The target was a glutaredoxin family protein from Nitrospirota, or possibly one domain of it: MVLRRKRVVRVTFYLKEGCWICDATQEMINGLMVKYDLKVTKVHIDSSDELYEMYRFDIPVLEFRDGSTLHGHIRKKDLLKKFEENKE

The starting design was a helical minibinder of 90 residues: GEEAEAAAVEAIQDPGLTDLERARAIRMQVVRRYMRALRRAKRDGLSAEETKAAFRRRVDRMKAALSPKDRKVARDKAKRMFRHIDHEFQ

The site combined a helical stretch of the target (Glu50 and Met54), a loop (Arg56, Phe57 and Asp58), and strands carrying Thr12, Glu63, Gly67 and His71. The binder's second helix ran from the target's Asp66 past Glu63 to Glu50, while its fourth helix faced the loop and His71. All structures and binding outcomes here were computed, not measured. Each round was compared with the parent sequence, meaning the best design up to that point.

## Round 1: D60E

With D60E, the binder was expected to bind about as tightly as before. Position 60 sat on the binder's third helix, where neither aspartate nor the longer glutamate kept any lasting contact with the target. Elsewhere, binder Val31 came to rest against target Glu53, without evident benefit. The parent sequence was retained.

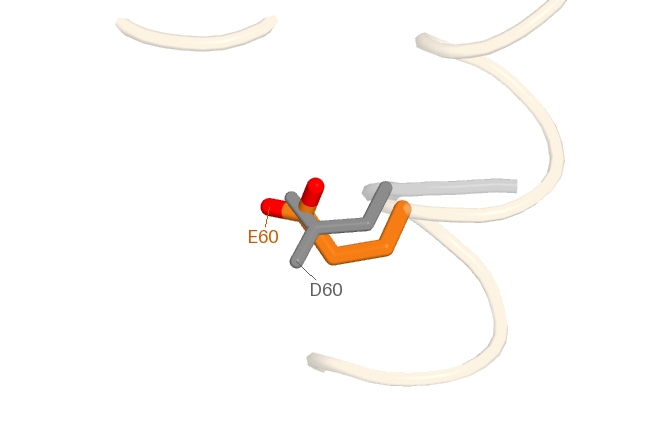
D60E, with no target residue near enough to draw; close-ups show the old side chain in gray, the new one in orange and target residues in blue. In every panel, a dashed line is a polar contact in that particular model; the text goes by what most predictions agree on, which may be fewer bonds.

## Round 2: R80V

Under R80V, the interface was predicted to be neither stronger nor weaker. On the binder's fourth helix, Arg80 had formed a salt bridge with target Asp58 and a hydrogen bond to His71. Valine only grazed these residues and Phe57. The arginine's polar contacts apparently added little, perhaps because water competes well for such groups. Arg80 stayed.

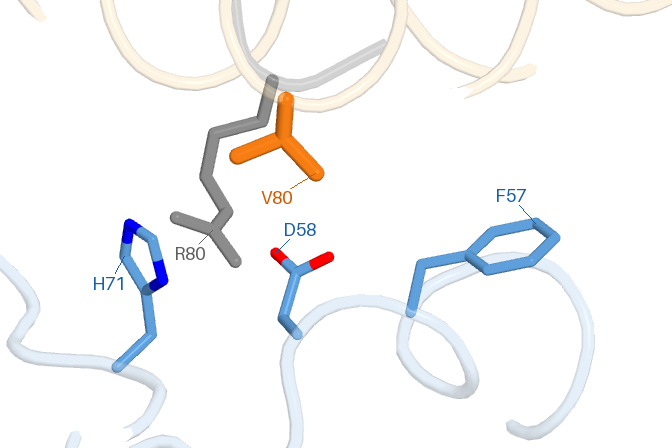
R80V beside target Phe57, Asp58 and His71.

## Round 3: R24K and R80M

The computed binding call for R24K with R80M was a large loss. On the binder's second helix, Arg24 had paired with target Glu63 and hydrogen-bonded to Thr12. Lysine kept the salt bridge but bonded to Tyr14 instead. Binder Met80 lay against target Asp58 without arginine's polar contacts, and Leu20 reached target Gly67.

Since position 80 had tolerated valine, suspicion fell on Lys24, although the pair could not be separated. Both replacements were dropped.

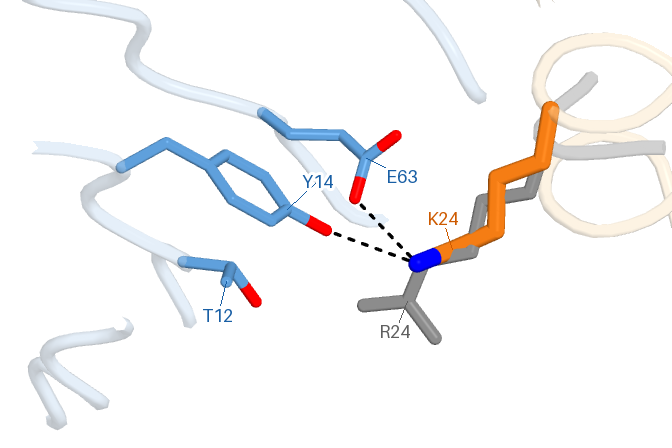
R24K among target Thr12, Tyr14 and Glu63.

## Round 4: L20P and R27M

With L20P and R27M together, the binder was expected to bind less tightly. Both sat on the second helix. Leu20 had rested against target Glu63, whereas proline lay against Gly67. Arg27 had formed a salt bridge with Glu63 and a hydrogen bond to the Gly67 backbone, and methionine exchanged these for contact with target Met54.

The binder shifted. Its Asp19 and Ala23 lost their contacts and Arg24 released target Thr12, while Val31, Arg32 and Met35 gained contacts farther along the helix. Either proline's restricted backbone or the missing charge could have contributed, and neither replacement was kept.

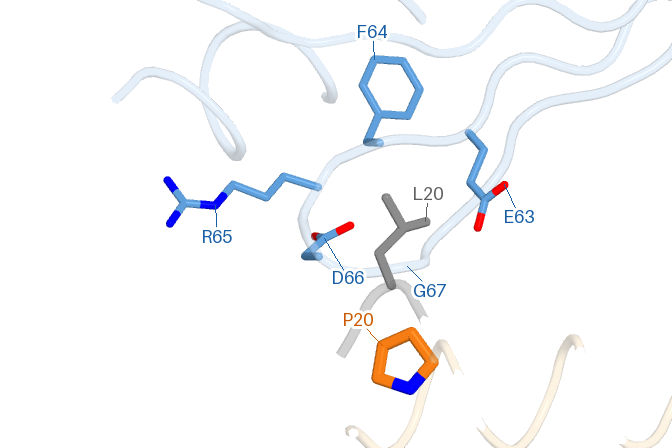
L20P alongside the target segment from Glu63 to Gly67.

## Round 5: R24Q

Under R24Q, the modelled interface became weaker. Glutamine still lay against target Glu63 and hydrogen-bonded to it, but the salt bridge and the bond to Thr12 were gone. A shorter, neutral side chain seemed to do only part of the arginine's job, so the binder kept Arg24.

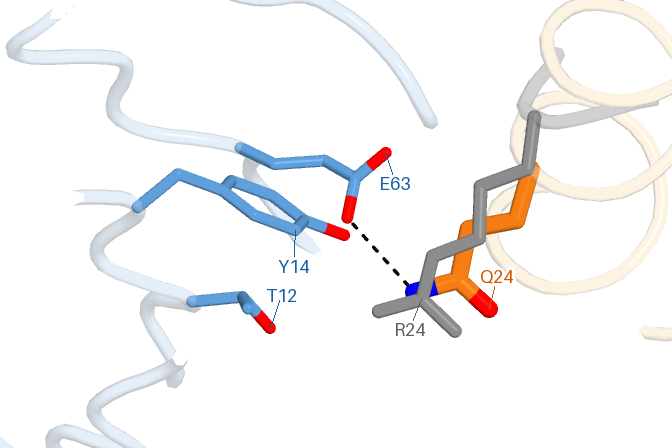
R24Q with target Thr12, Tyr14 and Glu63.

## Round 6: V31L

The predicted binding call for V31L was a gain. Val31, on the binder's second helix, had touched target Met54, and leucine reached both Met54 and Glu53. Binder Lys77 also settled against Met54. Leucine's extra carbon probably covered more of this partly nonpolar patch, and it generally suits a helix better than valine does. The variant became the parent sequence.

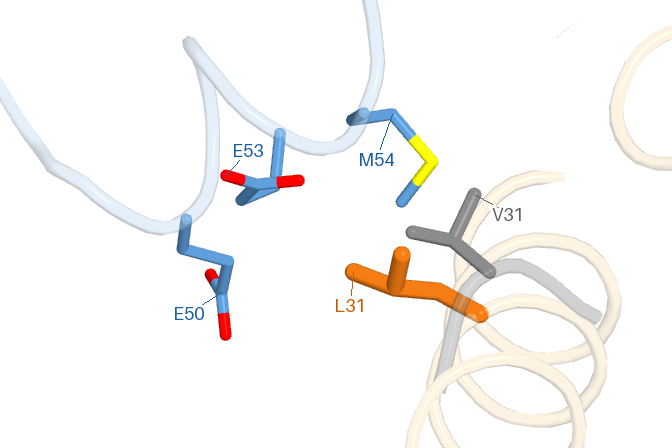
V31L facing target Glu50, Glu53 and Met54.

## Round 7: L20E

With L20E, the binder was expected to bind far less tightly. Leu20 had lain against target Glu63, but the variant could not be placed reliably on the target, so its contacts were unknown. Putting a carboxylate in place of a hydrocarbon beside an acidic residue plausibly caused repulsion and removed nonpolar contact. Leu20 was retained.

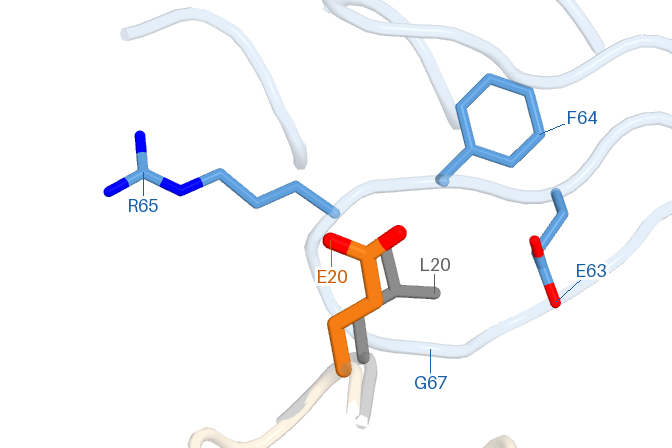
L20E laid onto the parent's pose, near target Glu63, Phe64, Arg65 and Gly67.

## Round 8: A54L and R75E

Under A54L and R75E, the interface was predicted to become stronger. The binder's position 54 sat on its third helix and position 75 on its fourth, and neither engaged the target consistently before or after. The contacts did not explain the gain. An effect on the binder's own fold or charge was possible, but neither replacement could be credited alone. Both entered the parent sequence.

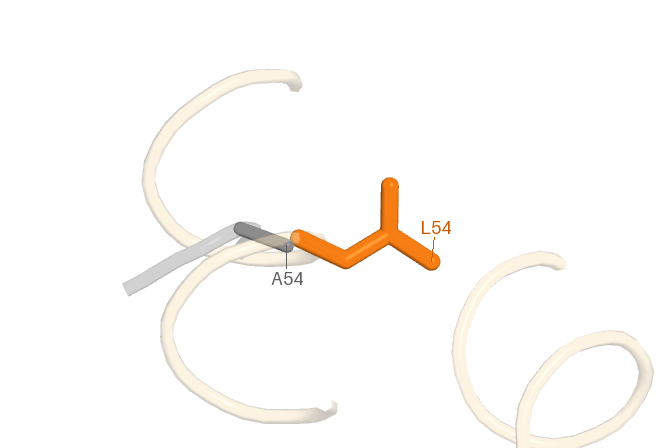
A54L in the binder, with no target residue close enough to be shown.

## Round 9: D19Y

The computed binding call for D19Y was a loss. Asp19, near the start of the binder's second helix, had touched target Asp66, and tyrosine did the same. The contact itself offered no explanation, though a bulky, rigid ring may have been awkward beside this loop. The replacement was discarded.

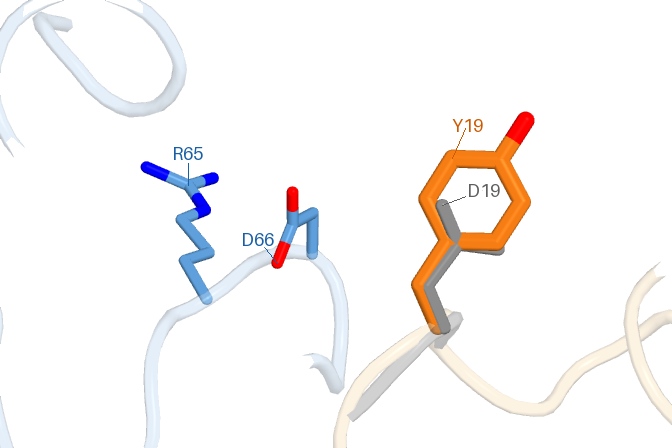
D19Y next to target Arg65 and Asp66.

## Round 10: K63M

With K63M, the binder was expected to bind about as tightly as the parent sequence. This position on the binder's third helix stayed clear of the interface with either side chain, and removing its charge seemed to matter little. Lys63 remained.

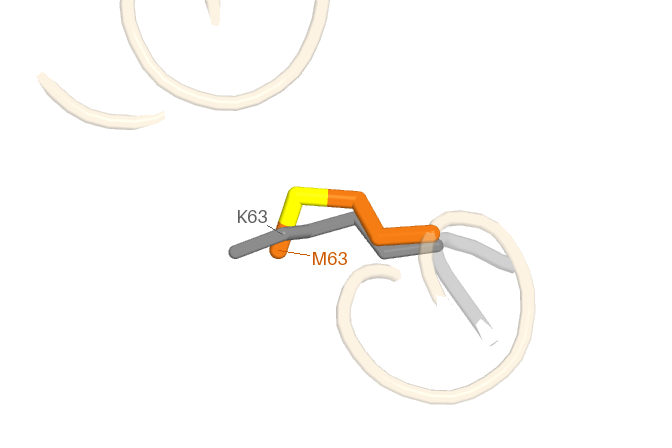
K63M in the binder, too far from the target for any of its residues to appear.

## Round 11: R27Q

Under R27Q, the modelled interface became much weaker. Glutamine touched target Met54 but lost the arginine's salt bridge with Glu63 and its hydrogen bond to the Gly67 backbone. The fourth helix also suffered, as binder Arg80 and His84 lost their hydrogen bonds to target His71 and Asp58, respectively.

As in round 4, a neutral residue had turned to Met54 and left Glu63 behind. This suggested that Arg27's charge and reach helped seat the whole binder, and the arginine was kept.

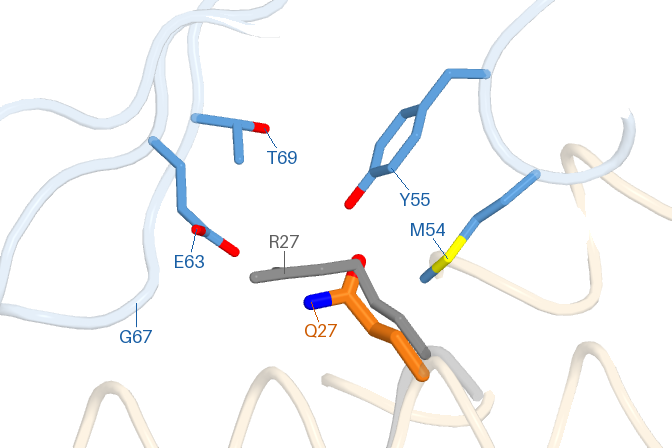
R27Q amid target Met54, Tyr55, Glu63, Gly67 and Thr69.

## Round 12: K77Q

The predicted binding call for K77Q was a gain. On the binder's fourth helix, Lys77 had lain against target Met54, hydrogen-bonded to its backbone and formed a salt bridge with Asp58. Glutamine merely brushed Met54 and Tyr55.

The lost contacts did not account for an improvement. Possibly, holding a charged, flexible lysine against Met54 had cost more than those bonds repaid. Gln77 was carried into the parent sequence.

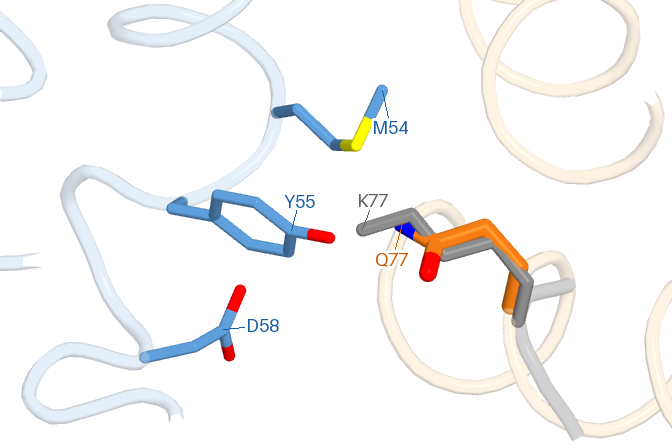
K77Q near target Met54, Tyr55 and Asp58.

## Round 13: L20K

With L20K, the binder was expected to bind less tightly. In the current parent sequence, Leu20 rested against target Glu63 and also made a backbone-to-backbone hydrogen bond with Arg65. Lysine kept the first contact, lost the second and formed no salt bridge with Glu63. A new bridge between binder Arg83 and target Asp58 did not compensate.

With both charges now having fared poorly, leucine's nonpolar shape looked like the useful property, and it stayed.

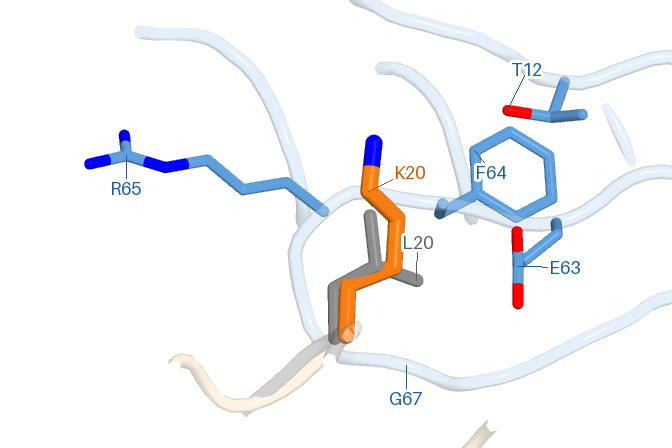
L20K with target Thr12, Glu63, Arg65 and Gly67.

## Round 14: R24V

Under R24V, the interface was predicted to become far weaker, and modelling gave no dependable arrangement of the complex. Valine is short and nonpolar, so it could supply neither the salt bridge to target Glu63 nor the hydrogen bond to Thr12 that Arg24 had made. The parent sequence was unchanged.

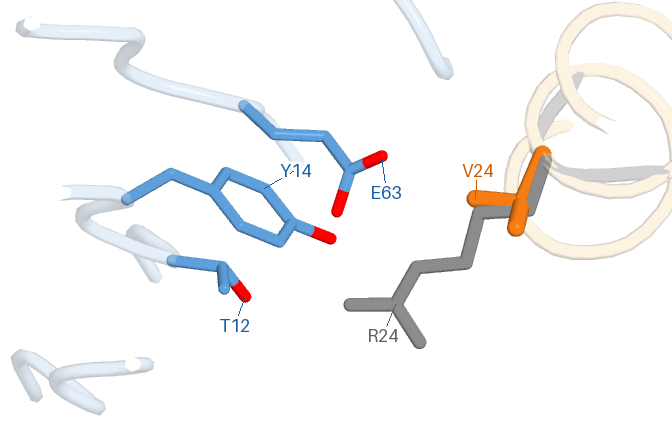
R24V superimposed on the parent's pose, with target Thr12, Tyr14 and Glu63.

## Round 15: D19M

The computed binding call for D19M was essentially no change. Methionine touched target Asp66 just as aspartate had. The binder's negative charge there thus seemed dispensable, and the loss with tyrosine more likely reflected the ring's shape or bulk. Asp19 was retained.

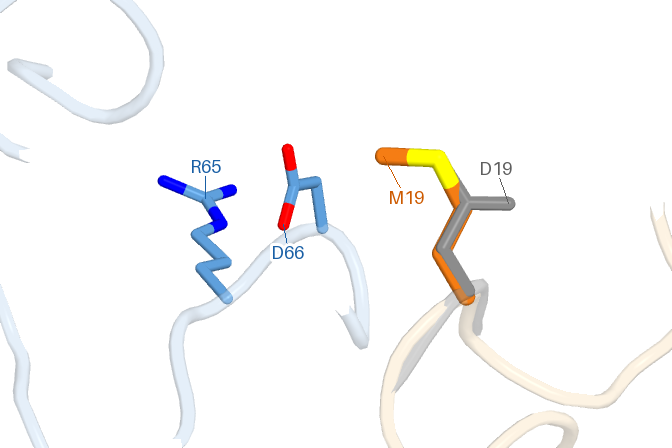
D19M beside target Arg65 and Asp66.

## Round 16: L20R and R32Y

With L20R and R32Y, the binder was expected to bind less tightly. Like lysine before it, Arg20 touched target Glu63 but lost the backbone bond to Arg65. Farther along the second helix, Tyr32 only skimmed target Glu50, where Arg32 had made a salt bridge.

Binder Gln77 gained contact with target Met54, and Arg80 with Tyr55 and Thr69, without making up the difference. Either replacement could have been responsible, and both were dropped.

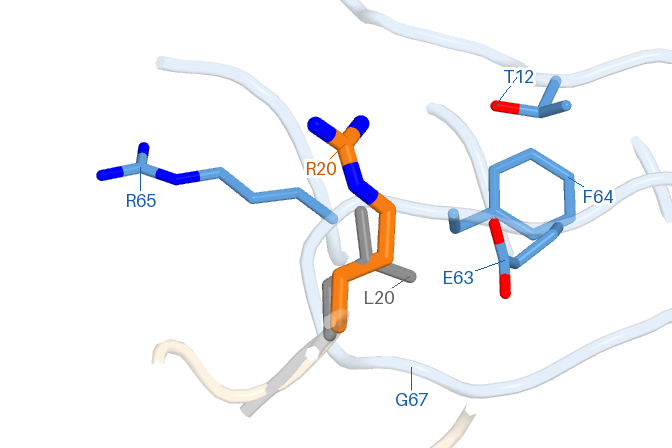
L20R near target Thr12, Glu63, Arg65 and Gly67.

## Round 17: R80S

Under R80S, the modelled interface was about as strong as before. By now Arg80 engaged target His71 alone, and serine hydrogen-bonded to Asp58 instead. Binder His84 lost its own bond to Asp58, while Arg83 formed a salt bridge there and Gln77 and Met81 met target Met54. The fourth helix seemed able to trade one set of contacts for another, consistent with its tolerance of valine. The parent sequence stood.

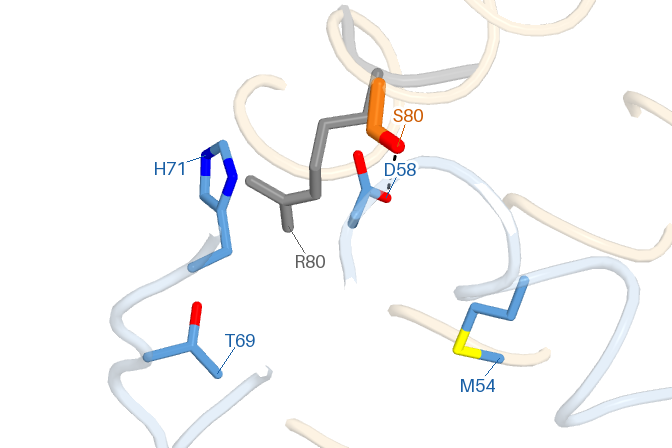
R80S among target Met54, Asp58, Thr69 and His71.

## Round 18: R24I

The predicted binding call for R24I was a large loss. As with valine, the binder's placement was too uncertain to read contacts from. Isoleucine offered more hydrocarbon but still nothing to pair with target Glu63 or Thr12, which pointed to polar chemistry as the requirement. Arg24 was kept.

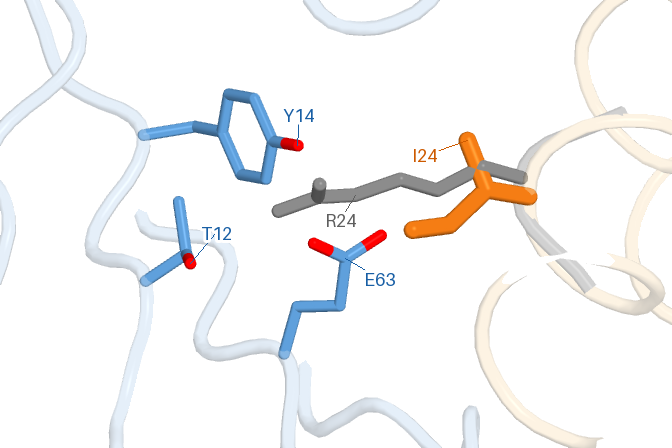
R24I overlaid on the parent's pose, beside target Thr12, Tyr14 and Glu63.

## The final design

The best design overall came from round 12 and carried V31L, A54L, R75E and K77Q: GEEAEAAAVEAIQDPGLTDLERARAIRMQVLRRYMRALRRAKRDGLSAEETKALFRRRVDRMKAALSPKDRKVAEDQAKRMFRHIDHEFQ

It was predicted to bind far better than the starting design, and its interface was modelled with confidence.

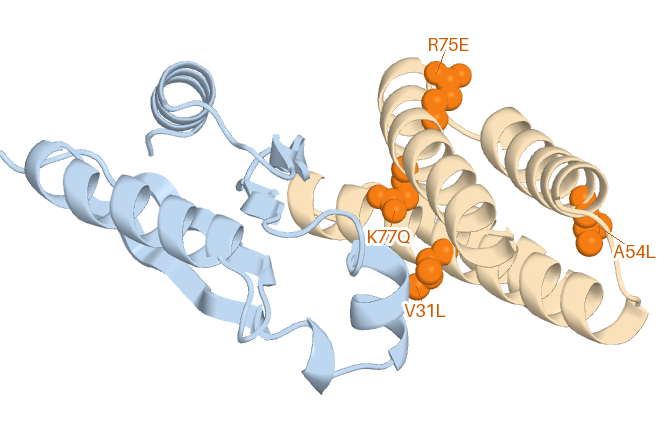
The final complex, with the target in pale blue, the binder in pale orange and the side chains that differ from the start as orange spheres.

## What the target wanted

The predictions favored a second helix anchored on target Glu63 by binder Arg24 and Arg27. Both formed salt bridges there, with Arg24 also bonding to target Thr12 and Arg27 to the Gly67 backbone. Neutral replacements fared poorly at both positions, and even lysine at 24, tried only in a pair, gave no sign of being an adequate substitute.

On either side of that anchor, the models favored leucine. Binder Leu20 lay against target Glu63, and Leu31 covered Glu50, Glu53 and Met54, alongside Met28. Charged residues at 20 and tyrosine at 19 were best avoided, as probably was proline at 20. The salt bridge from binder Arg32 to target Glu50 persisted, though its value was never isolated.

The fourth helix appeared more forgiving. Position 80 accepted valine or serine, and neutral glutamine was favored over lysine at 77 despite the loss of a salt bridge. Binder His84, His87 and Glu88 met the target loop from Arg56 to Asp58 but went untested, while Leu54 and Glu75 helped as a pair from outside the interface. Overall, the predictions favored preserving the arginines at target Glu63 and extending nonpolar contact around target Met54.